Q: The target is methylated-DNA--[protein]-cysteine S-methyltransferase from Pediococcus.

Target sequence: MEIYYTSLTSGTARYYLGSTAAGLAFVGTPNAELTEIYQFYSTATLIQDESANLPAKQPLAEYLQGTRRQFDLSLDMENGTDLQRSVWQALLKIPRGTTLSYSELAQQIDRPGAVRAVATAVARNPLLIVVPCHRVTLKSGQLGQYRGGSPMKHRLLKLEGACL

Starting nanobody, numbered sequentially along its chain: EVQLVESGGGLVQPGRSLTLSCAASGFTFSDDFMGWYRQAPGKQRELVAAINNDKIHYADSVKGRFTISRDNAKNSIYLQMNSLRPEDTALYYCARLREHGPRKASLVWGQGTQVTVSS

In silico complex, binder last:
Amino acid sequence: MEIYYTSLTSGTARYYLGSTAAGLAFVGTPNAELTEIYQFYSTATLIQDESANLPAKQPLAEYLQGTRRQFDLSLDMENGTDLQRSVWQALLKIPRGTTLSYSELAQQIDRPGAVRAVATAVARNPLLIVVPCHRVTLKSGQLGQYRGGSPMKHRLLKLEGACL
Amino acid sequence: EVQLVESGGGLVQPGRSLTLSCAASGFTFSDDFMGWYRQAPGKQRELVAAINNDKIHYADSVKGRFTISRDNAKNSIYLQMNSLRPEDTALYYCARLREHGPRKASLVWGQGTQVTVSS
């Protein structure tokens, strides 16, 4: 499969973006290497192409500056397993500024007995920010794991006005 | 042109150790990314460990148990696998980044070496 990649700089952070013909497929960790993509798309051919990610660059920049509240982007989540896609689709329904626990998320996809598997699927999200895995927290209120790190998760929740 | 050959797989009991090796041949390497991937039956191939320049990344499931290393003189990478568990059972692949031109790259794969952890 082919992934067309670009970088986005916002403040001092650089984010790699990757798209397929079906839509945005990857939003990377700030300041990570391009090869982070291979954690999710091991068989991809990476092609540098600024035009493929133009629809995503401005909305992501606006979100990170605090001026955008919602995304209207075509997403490619076909590389995920059935469980992963169910989890990622449920993440998209969590409103800005709110959070769910992992147990609550598992209940929303009708898999209340699979909380650990749901948590693993949340952690395997290739589309940071746009698929809002940062909105899932531990039942205790603690942040939990996040691919971008706890400081980034805290910043995104604060940016969104979430009750921390 | 570029060939990757894995070795060191086998059958071991839980709690034991194995060292995997991957030798690269047929080309002078100008890029720095190499990694180990694994594929268990019925699962997707997943990254286990990667080295890019001096930066190392491990999958969460293997942190603290596995160690990747590189020997540039031998054009090889290694994976030291300690405290092996049944869930580590998989076909293990070596991978290397190959550039096909100034804007195009992909991973090149070895044929894999089987690791089986069972009592």
């Amino acid at each position: 499969m082919e992934i067309y990649y670009t970088s986005l700089t916002s403040g001092t952070a650089r984010y790699y973006l990757g798209s397929t013909a079906a839509g945005l497929a990857f939003v990377g960790t700030p300041n990570a290497e391009l090869t982070e993509i291979y954690q999710f798309y091991s068989t991809a051919t990476l092609i540098q192409d600024e035009s493929a990610n133009l629809p995503a660059k401005q909305p992501l920049a606006e979100y990170l500056q605090g001026t955008r509240r919602q995304f209207d982007l075509s997403l490619d989540m076909e590389n995920g397993t059935d469980l992963q896609r169910s989890v990622w689709q449920a993440l998209l329904k969590i409103p800005r500024g709110t959070t769910l626990s992992y147990s609550e998320l598992a209940q929303q996809i009708d898999r209340p007995g699979a909380v650990r598997a749901v948590a693993t699927a949340v952690a395997r999200n290739p589309l940071l920010i746009v698929v809002p895995c940062h909105r899932v927290t531990l039942k205790s209120g603690q942040l939990g794991q996040y691919r971008g790190g706890s400081p980034m998760k805290h910043r995104l929740l604060k940016l969104e006005g979430a009750c921390l | 042109e570029v060939q990757l050959v894995e070795s060191g797989g086998g059958l071991v009991q839980p709690g034991r150790s194995l060292t995997l090796s991957c030798a690269a041949s047929g080309f002078t390497f100008s890029d720095d990314f190499m990694g180990w991937y694994r594929q268990a039956p019925g699962k997707q191939r997943e990254l286990v460990a990667a080295i890019n320049n001096d930066k190392i990344h491990y999958a969460d499931s293997v942190k603290g148990r596995f160690t990747i290393s590189r020997d540039n003189a031998k054009n090889s990478i290694y994976l030291q696998m300690n405290s092996l568990r049944p869930e580590d059972t998989a076909l293990y692949y070596c991978a290397r980044l190959r550039e096909h031109g100034p804007r195009k790259a992909s991973l090149v794969w070895g044929q894999g070496t089987q690791v089986t952890v069972s009592s």

A: All structures and binding effects discussed here are computed predictions, not measurements.

Q: How does N52H+A105G+S106T fare?

A: It ranks far worse. In the starting binder, CDR2's Asn52 hydrogen-bonds to target Thr35, while in CDR3, Ala105 pairs backbones with target Leu46 and Ser106 grazes the surface. The candidate has no reliable placement, and no single swap can be blamed. The start remains the reference, the design each candidate builds on and is compared with.

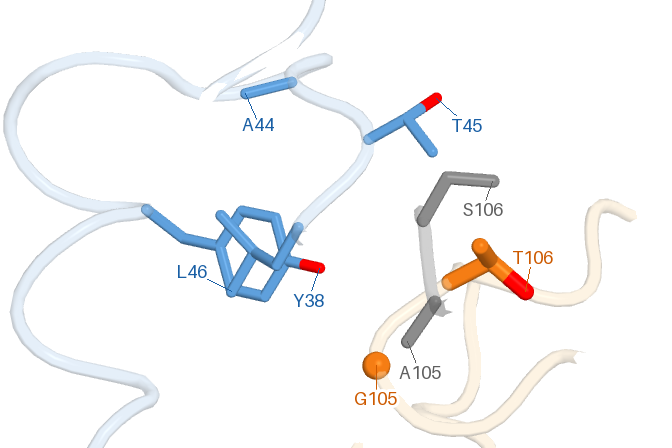
A105G+S106T, with old side chains gray, new ones orange, and target Tyr38, Thr45 and Leu46 blue. In every panel, a dashed line is a polar contact in that particular model; some don't hold up in repeat predictions, and the text doesn't count them.

Q: What about R103N, in CDR3?

A: It ranks better and becomes the reference. Arginine and asparagine both rest against Gln48 on a target strand and share a backbone hydrogen bond with it, so the contacts don't explain the gain.

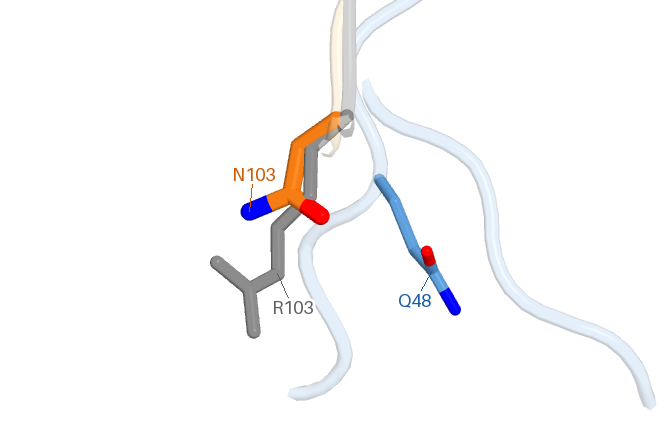
R103N beside target Gln48.

Q: And L97P, in the same loop?

A: It is expected to reduce affinity greatly. Binder Leu97 lies against Tyr38 on a target helix, whereas the proline candidate finds no dependable fit. Proline may both remove that hydrophobic contact and distort the loop.

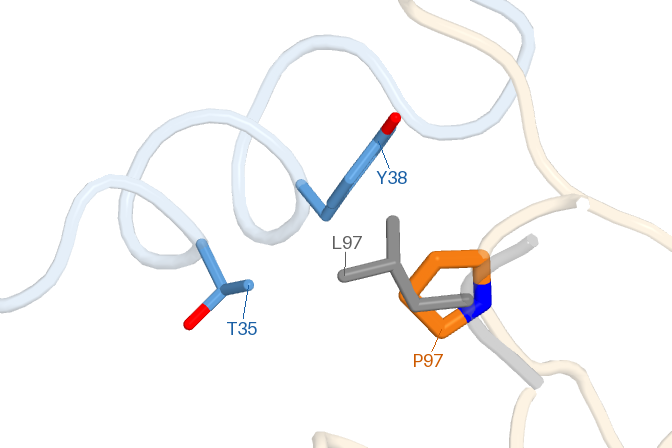
L97P overlaid near target Thr35 and Tyr38.

Q: What does F33L do in CDR1?

A: It ranks far worse. Binder Phe33 covers target Thr35, and with leucine the binding position becomes uncertain. Leucine is also hydrophobic, so the ring's size or flat shape probably matters.

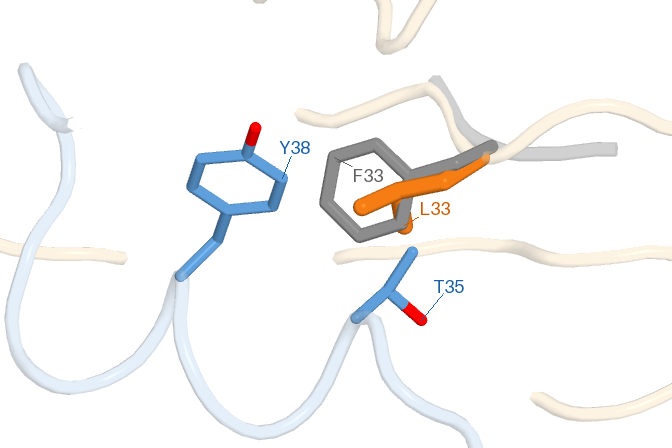
F33L overlaid near target Thr35 and Tyr38.

Q: How about N52Q+A105L+L107A?

A: This candidate ranks far worse. In the reference, Asn52 and Ala105 hydrogen-bond to the target, and CDR3's Leu107 sits against target Tyr38 and Ser42. No trustworthy complex emerges afterward. Shortening Leu107 could leave a gap, though that swap isn't isolated.

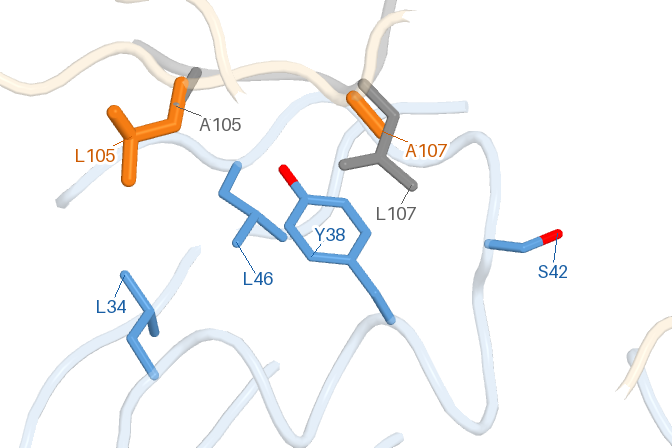
A105L+L107A with target Leu34, Tyr38, Ser42 and Leu46.

Q: And A105R alone?

A: It ranks worse. The arginine keeps the backbone bond to target Leu46 and adds packing against target Leu34 and Leu46, but binder Lys55 loses its salt bridge to target Glu33. That loss, or placing a charge beside leucines, may outweigh the added contact.

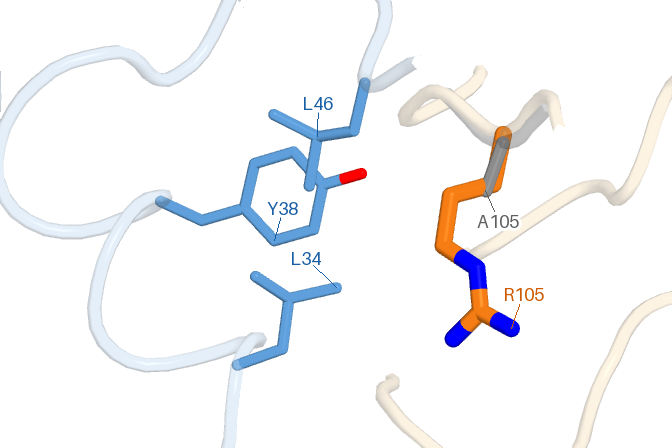
A105R with target Leu34, Tyr38 and Leu46.

Q: What comes of L97D+N103D+K104N?

A: Affinity is expected to fall sharply. The reference's Leu97 meets target Tyr38, while its Asn103 and Lys104 line the target strand at Gln48, Thr45 and Ile47. The candidate cannot be placed reliably. A carboxylate against the tyrosine ring is one plausible cost.

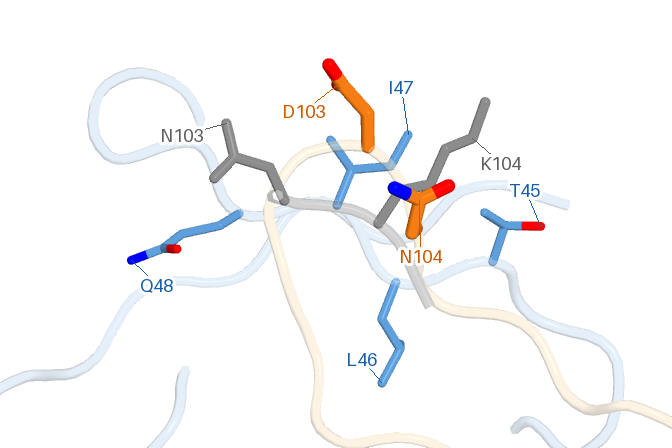
N103D+K104N overlaid along target Thr45 to Gln48.

Q: What about K104N+A105Q+S106A?

A: It ranks far worse. The binder sits differently: its residues 104 and 105 lose their hold on the strand, and Ala106 meets target Gln39 on the helix. This stretch of CDR3 seems to help set the orientation.

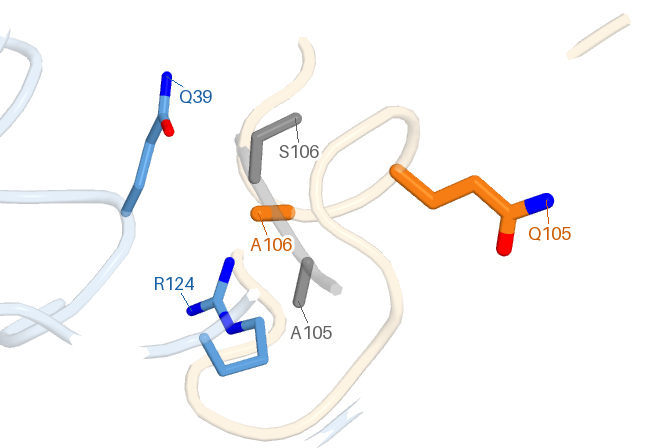
A105Q+S106A overlaid near target Gln39 and Arg124.

Q: And F33H+L97V+N103Y?

A: It ranks far below the reference. The original residues touch target Thr35, Tyr38 and Gln48 respectively, and their replacements yield no convincing arrangement. Disturbing helix and strand contacts together may be too much.

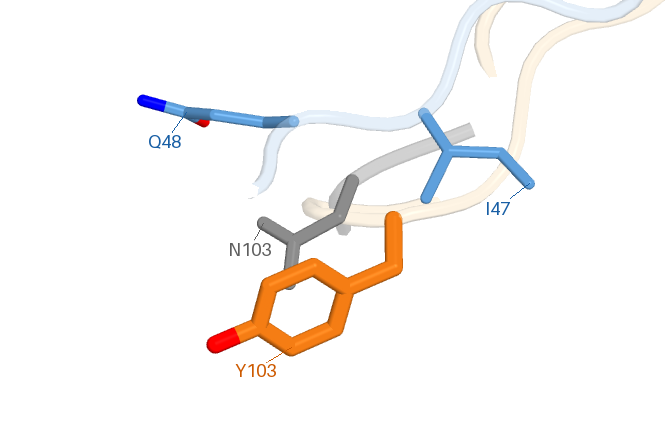
N103Y overlaid near target Ile47 and Gln48.

Q: How does L107W do?

A: It is expected to reduce affinity greatly. Binder Leu107 fits against target Tyr38 and Ser42, but with tryptophan the placement is uncertain. The indole is probably too bulky for that space.

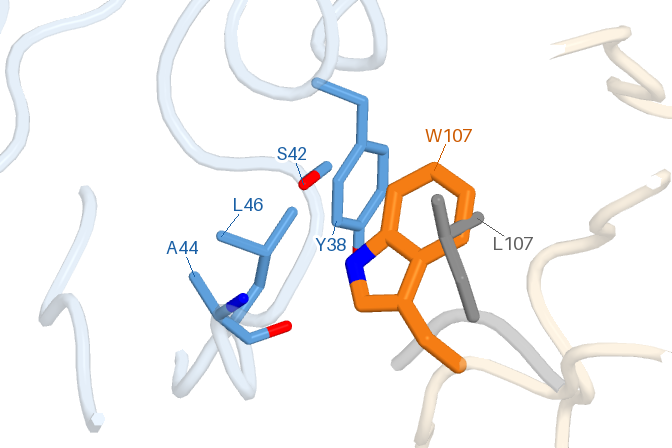
L107W overlaid near target Tyr38, Ser42, Ala44 and Leu46.

Q: What about N103K?

A: It ranks about the same, so Asn103 stays. Lysine keeps the backbone bond and packing with target Gln48. Since a positive charge is tolerated here, charge removal is unlikely to explain the gain from R103N.

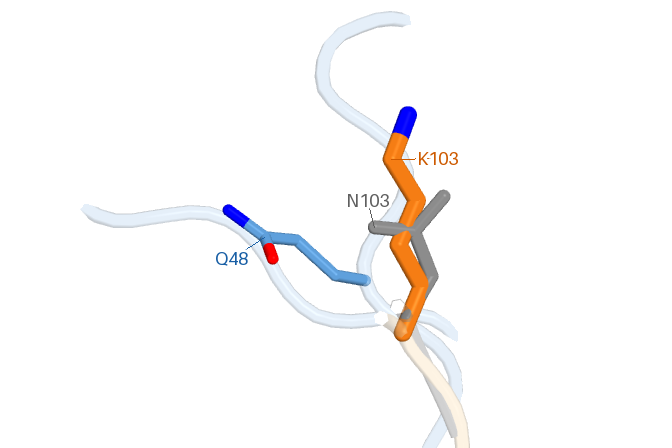
N103K beside target Gln48.

Q: And N52E+K55S+A105L, spanning CDR2 and CDR3?

A: This is expected to enhance affinity and becomes the reference. Binder Glu52 keeps the hydrogen bond to target Thr35 and now presses against both Thr35 and target Glu33. Binder Leu105 keeps the backbone bond to target Leu46. The charges look less favorable, since Ser55 gives up the binder's salt bridge to Glu33 and Glu52 brings a like charge close. Added packing may compensate, but no swap can be credited alone.

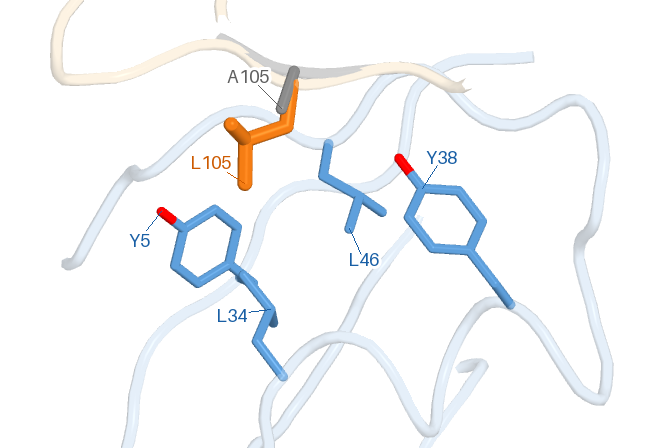
A105L with target Tyr5, Leu34, Tyr38 and Leu46.

Q: What happens with F33V+L97K+L105I?

A: It ranks far worse. Binder Val33 still touches target Thr35, and binder Ile105 adds a backbone hydrogen bond to target Tyr38. However, the binder loses Leu97's packing against Tyr38, framework Tyr37's bond to that residue's backbone, and Glu52's packing against Thr35. A looser fit on the helix is the likely cost.

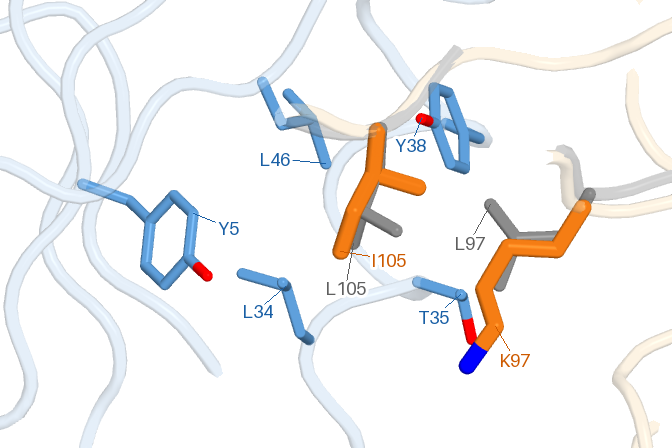
L97K+L105I with target Thr35, Tyr38 and Leu46.

Q: And L107V?

A: A large drop in affinity is expected. Valine loses leucine's contact with target Tyr38, and the binder shifts, parting its framework residues Tyr37, Gln44 and Leu47 from their contacts with target Tyr38, Asn79 and Gln39. Alongside L107W, this suggests a narrow size preference.

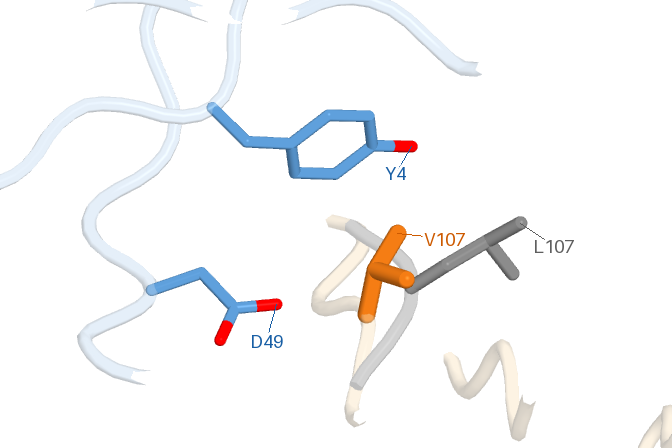
L107V overlaid, with target Tyr4 and Asp49.

Q: How about H100S+G101S+L105A, all in CDR3?

A: The ranking is essentially unchanged, and the reference stays. Binder positions 100 and 101 make no lasting contact before or after. Binder Ala105 keeps the backbone bond to target Leu46 and adds one to target Tyr38, while binder Lys104 loses touch with target Ile47. Leucine's bulk at 105 appears dispensable.

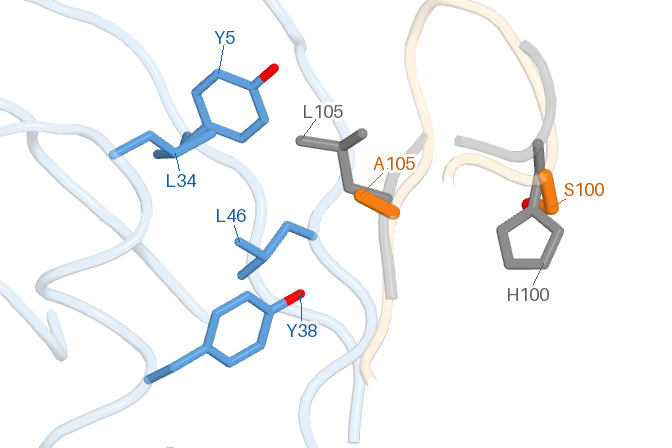
H100S+L105A with target Tyr5, Leu34, Tyr38 and Leu46.

Q: What does K104V do?

A: It ranks about level and isn't kept. Binder Lys104 lies across target Thr45 and Ile47, whereas valine only brushes the strand, so that packing probably contributes little.

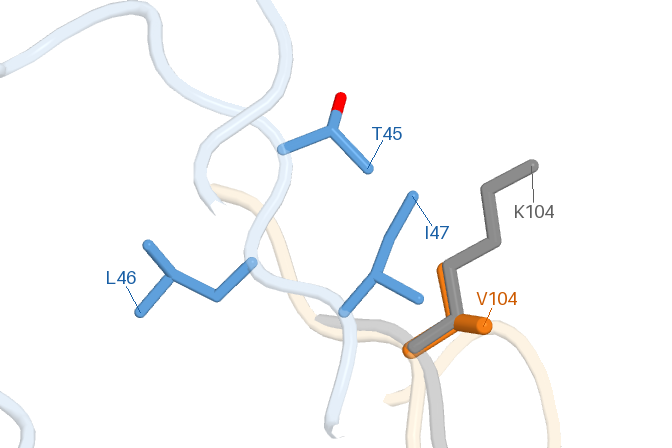
K104V with target Thr45, Leu46 and Ile47.

Q: And H57Y+R98T+S106E?

A: It ranks better and becomes the reference. In CDR2, Tyr57 stays against target Gln39 but lacks histidine's hydrogen bond. In CDR3, Glu106 settles against target Thr45, which serine only grazed, and position 98 has no persistent contact either way.

Elsewhere, binder Phe33 gains target Tyr38, binder Tyr37 moves its hydrogen bond to the backbone of target Ser42, and binder Arg45's backbone also bonds to Ser42. Binder Gln44 and Leu47 let go of target Asn79 and Gln39. The gain may come from this broader resettling, with no swap isolated.

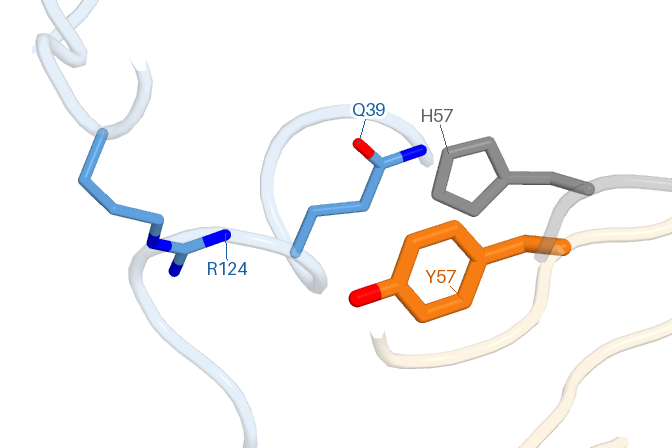
H57Y with target Gln39 and Arg124.

Q: What about Y57D+L97F+E106G?

A: It ranks far worse. The reference residues rest against target Gln39, Tyr38 and Thr45 respectively, and the candidate has no well-defined placement. Aspartate and glycine may remove packing, while phenylalanine may crowd Tyr38.

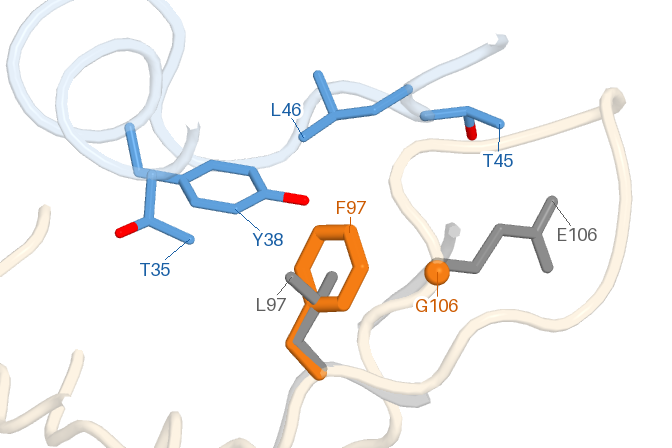
L97F+E106G overlaid near target Thr35, Tyr38, Thr45 and Leu46.

Q: Which design ranks best overall?

A: The one carrying N52E+K55S+H57Y+R98T+R103N+A105L+S106E. It ranks far better than the start, and its interface is predicted with confidence.

Its sequence: EVQLVESGGGLVQPGRSLTLSCAASGFTFSDDFMGWYRQAPGKQRELVAAIENDSIYYADSVKGRFTISRDNAKNSIYLQMNSLRPEDTALYYCARLTEHGPNKLELVWGQGTQVTVSS

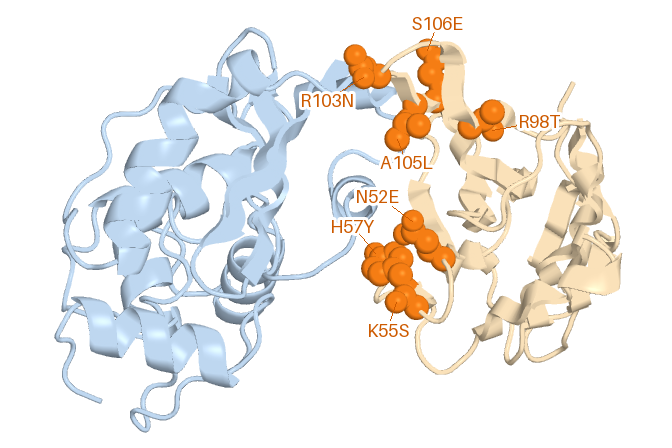
The final complex, with the target pale blue, the binder pale orange and changed side chains as orange spheres.

Q: What does this target want from a binder?

A: The predictions favor closely fitted hydrophobic side chains around target Thr35 and Tyr38: an aromatic Phe33, plus Leu97 and Leu107, on the binder. Every lone swap at those positions ranks far worse. They also favor backbone pairing from binder 103 and 105 to target Gln48 and Leu46, with asparagine or lysine at 103 and alanine or leucine at 105.

Binder Glu52, Tyr57 and Glu106 meet target Thr35, Gln39 and Thr45, though each is favored only as part of a combination, and framework Tyr37 and Arg45 hold target Ser42. Binder positions 100, 101 and 104 appear more tolerant. The predictions argue against leucine at 33, proline at 97, resizing Leu107, and arginine at 103 or 105.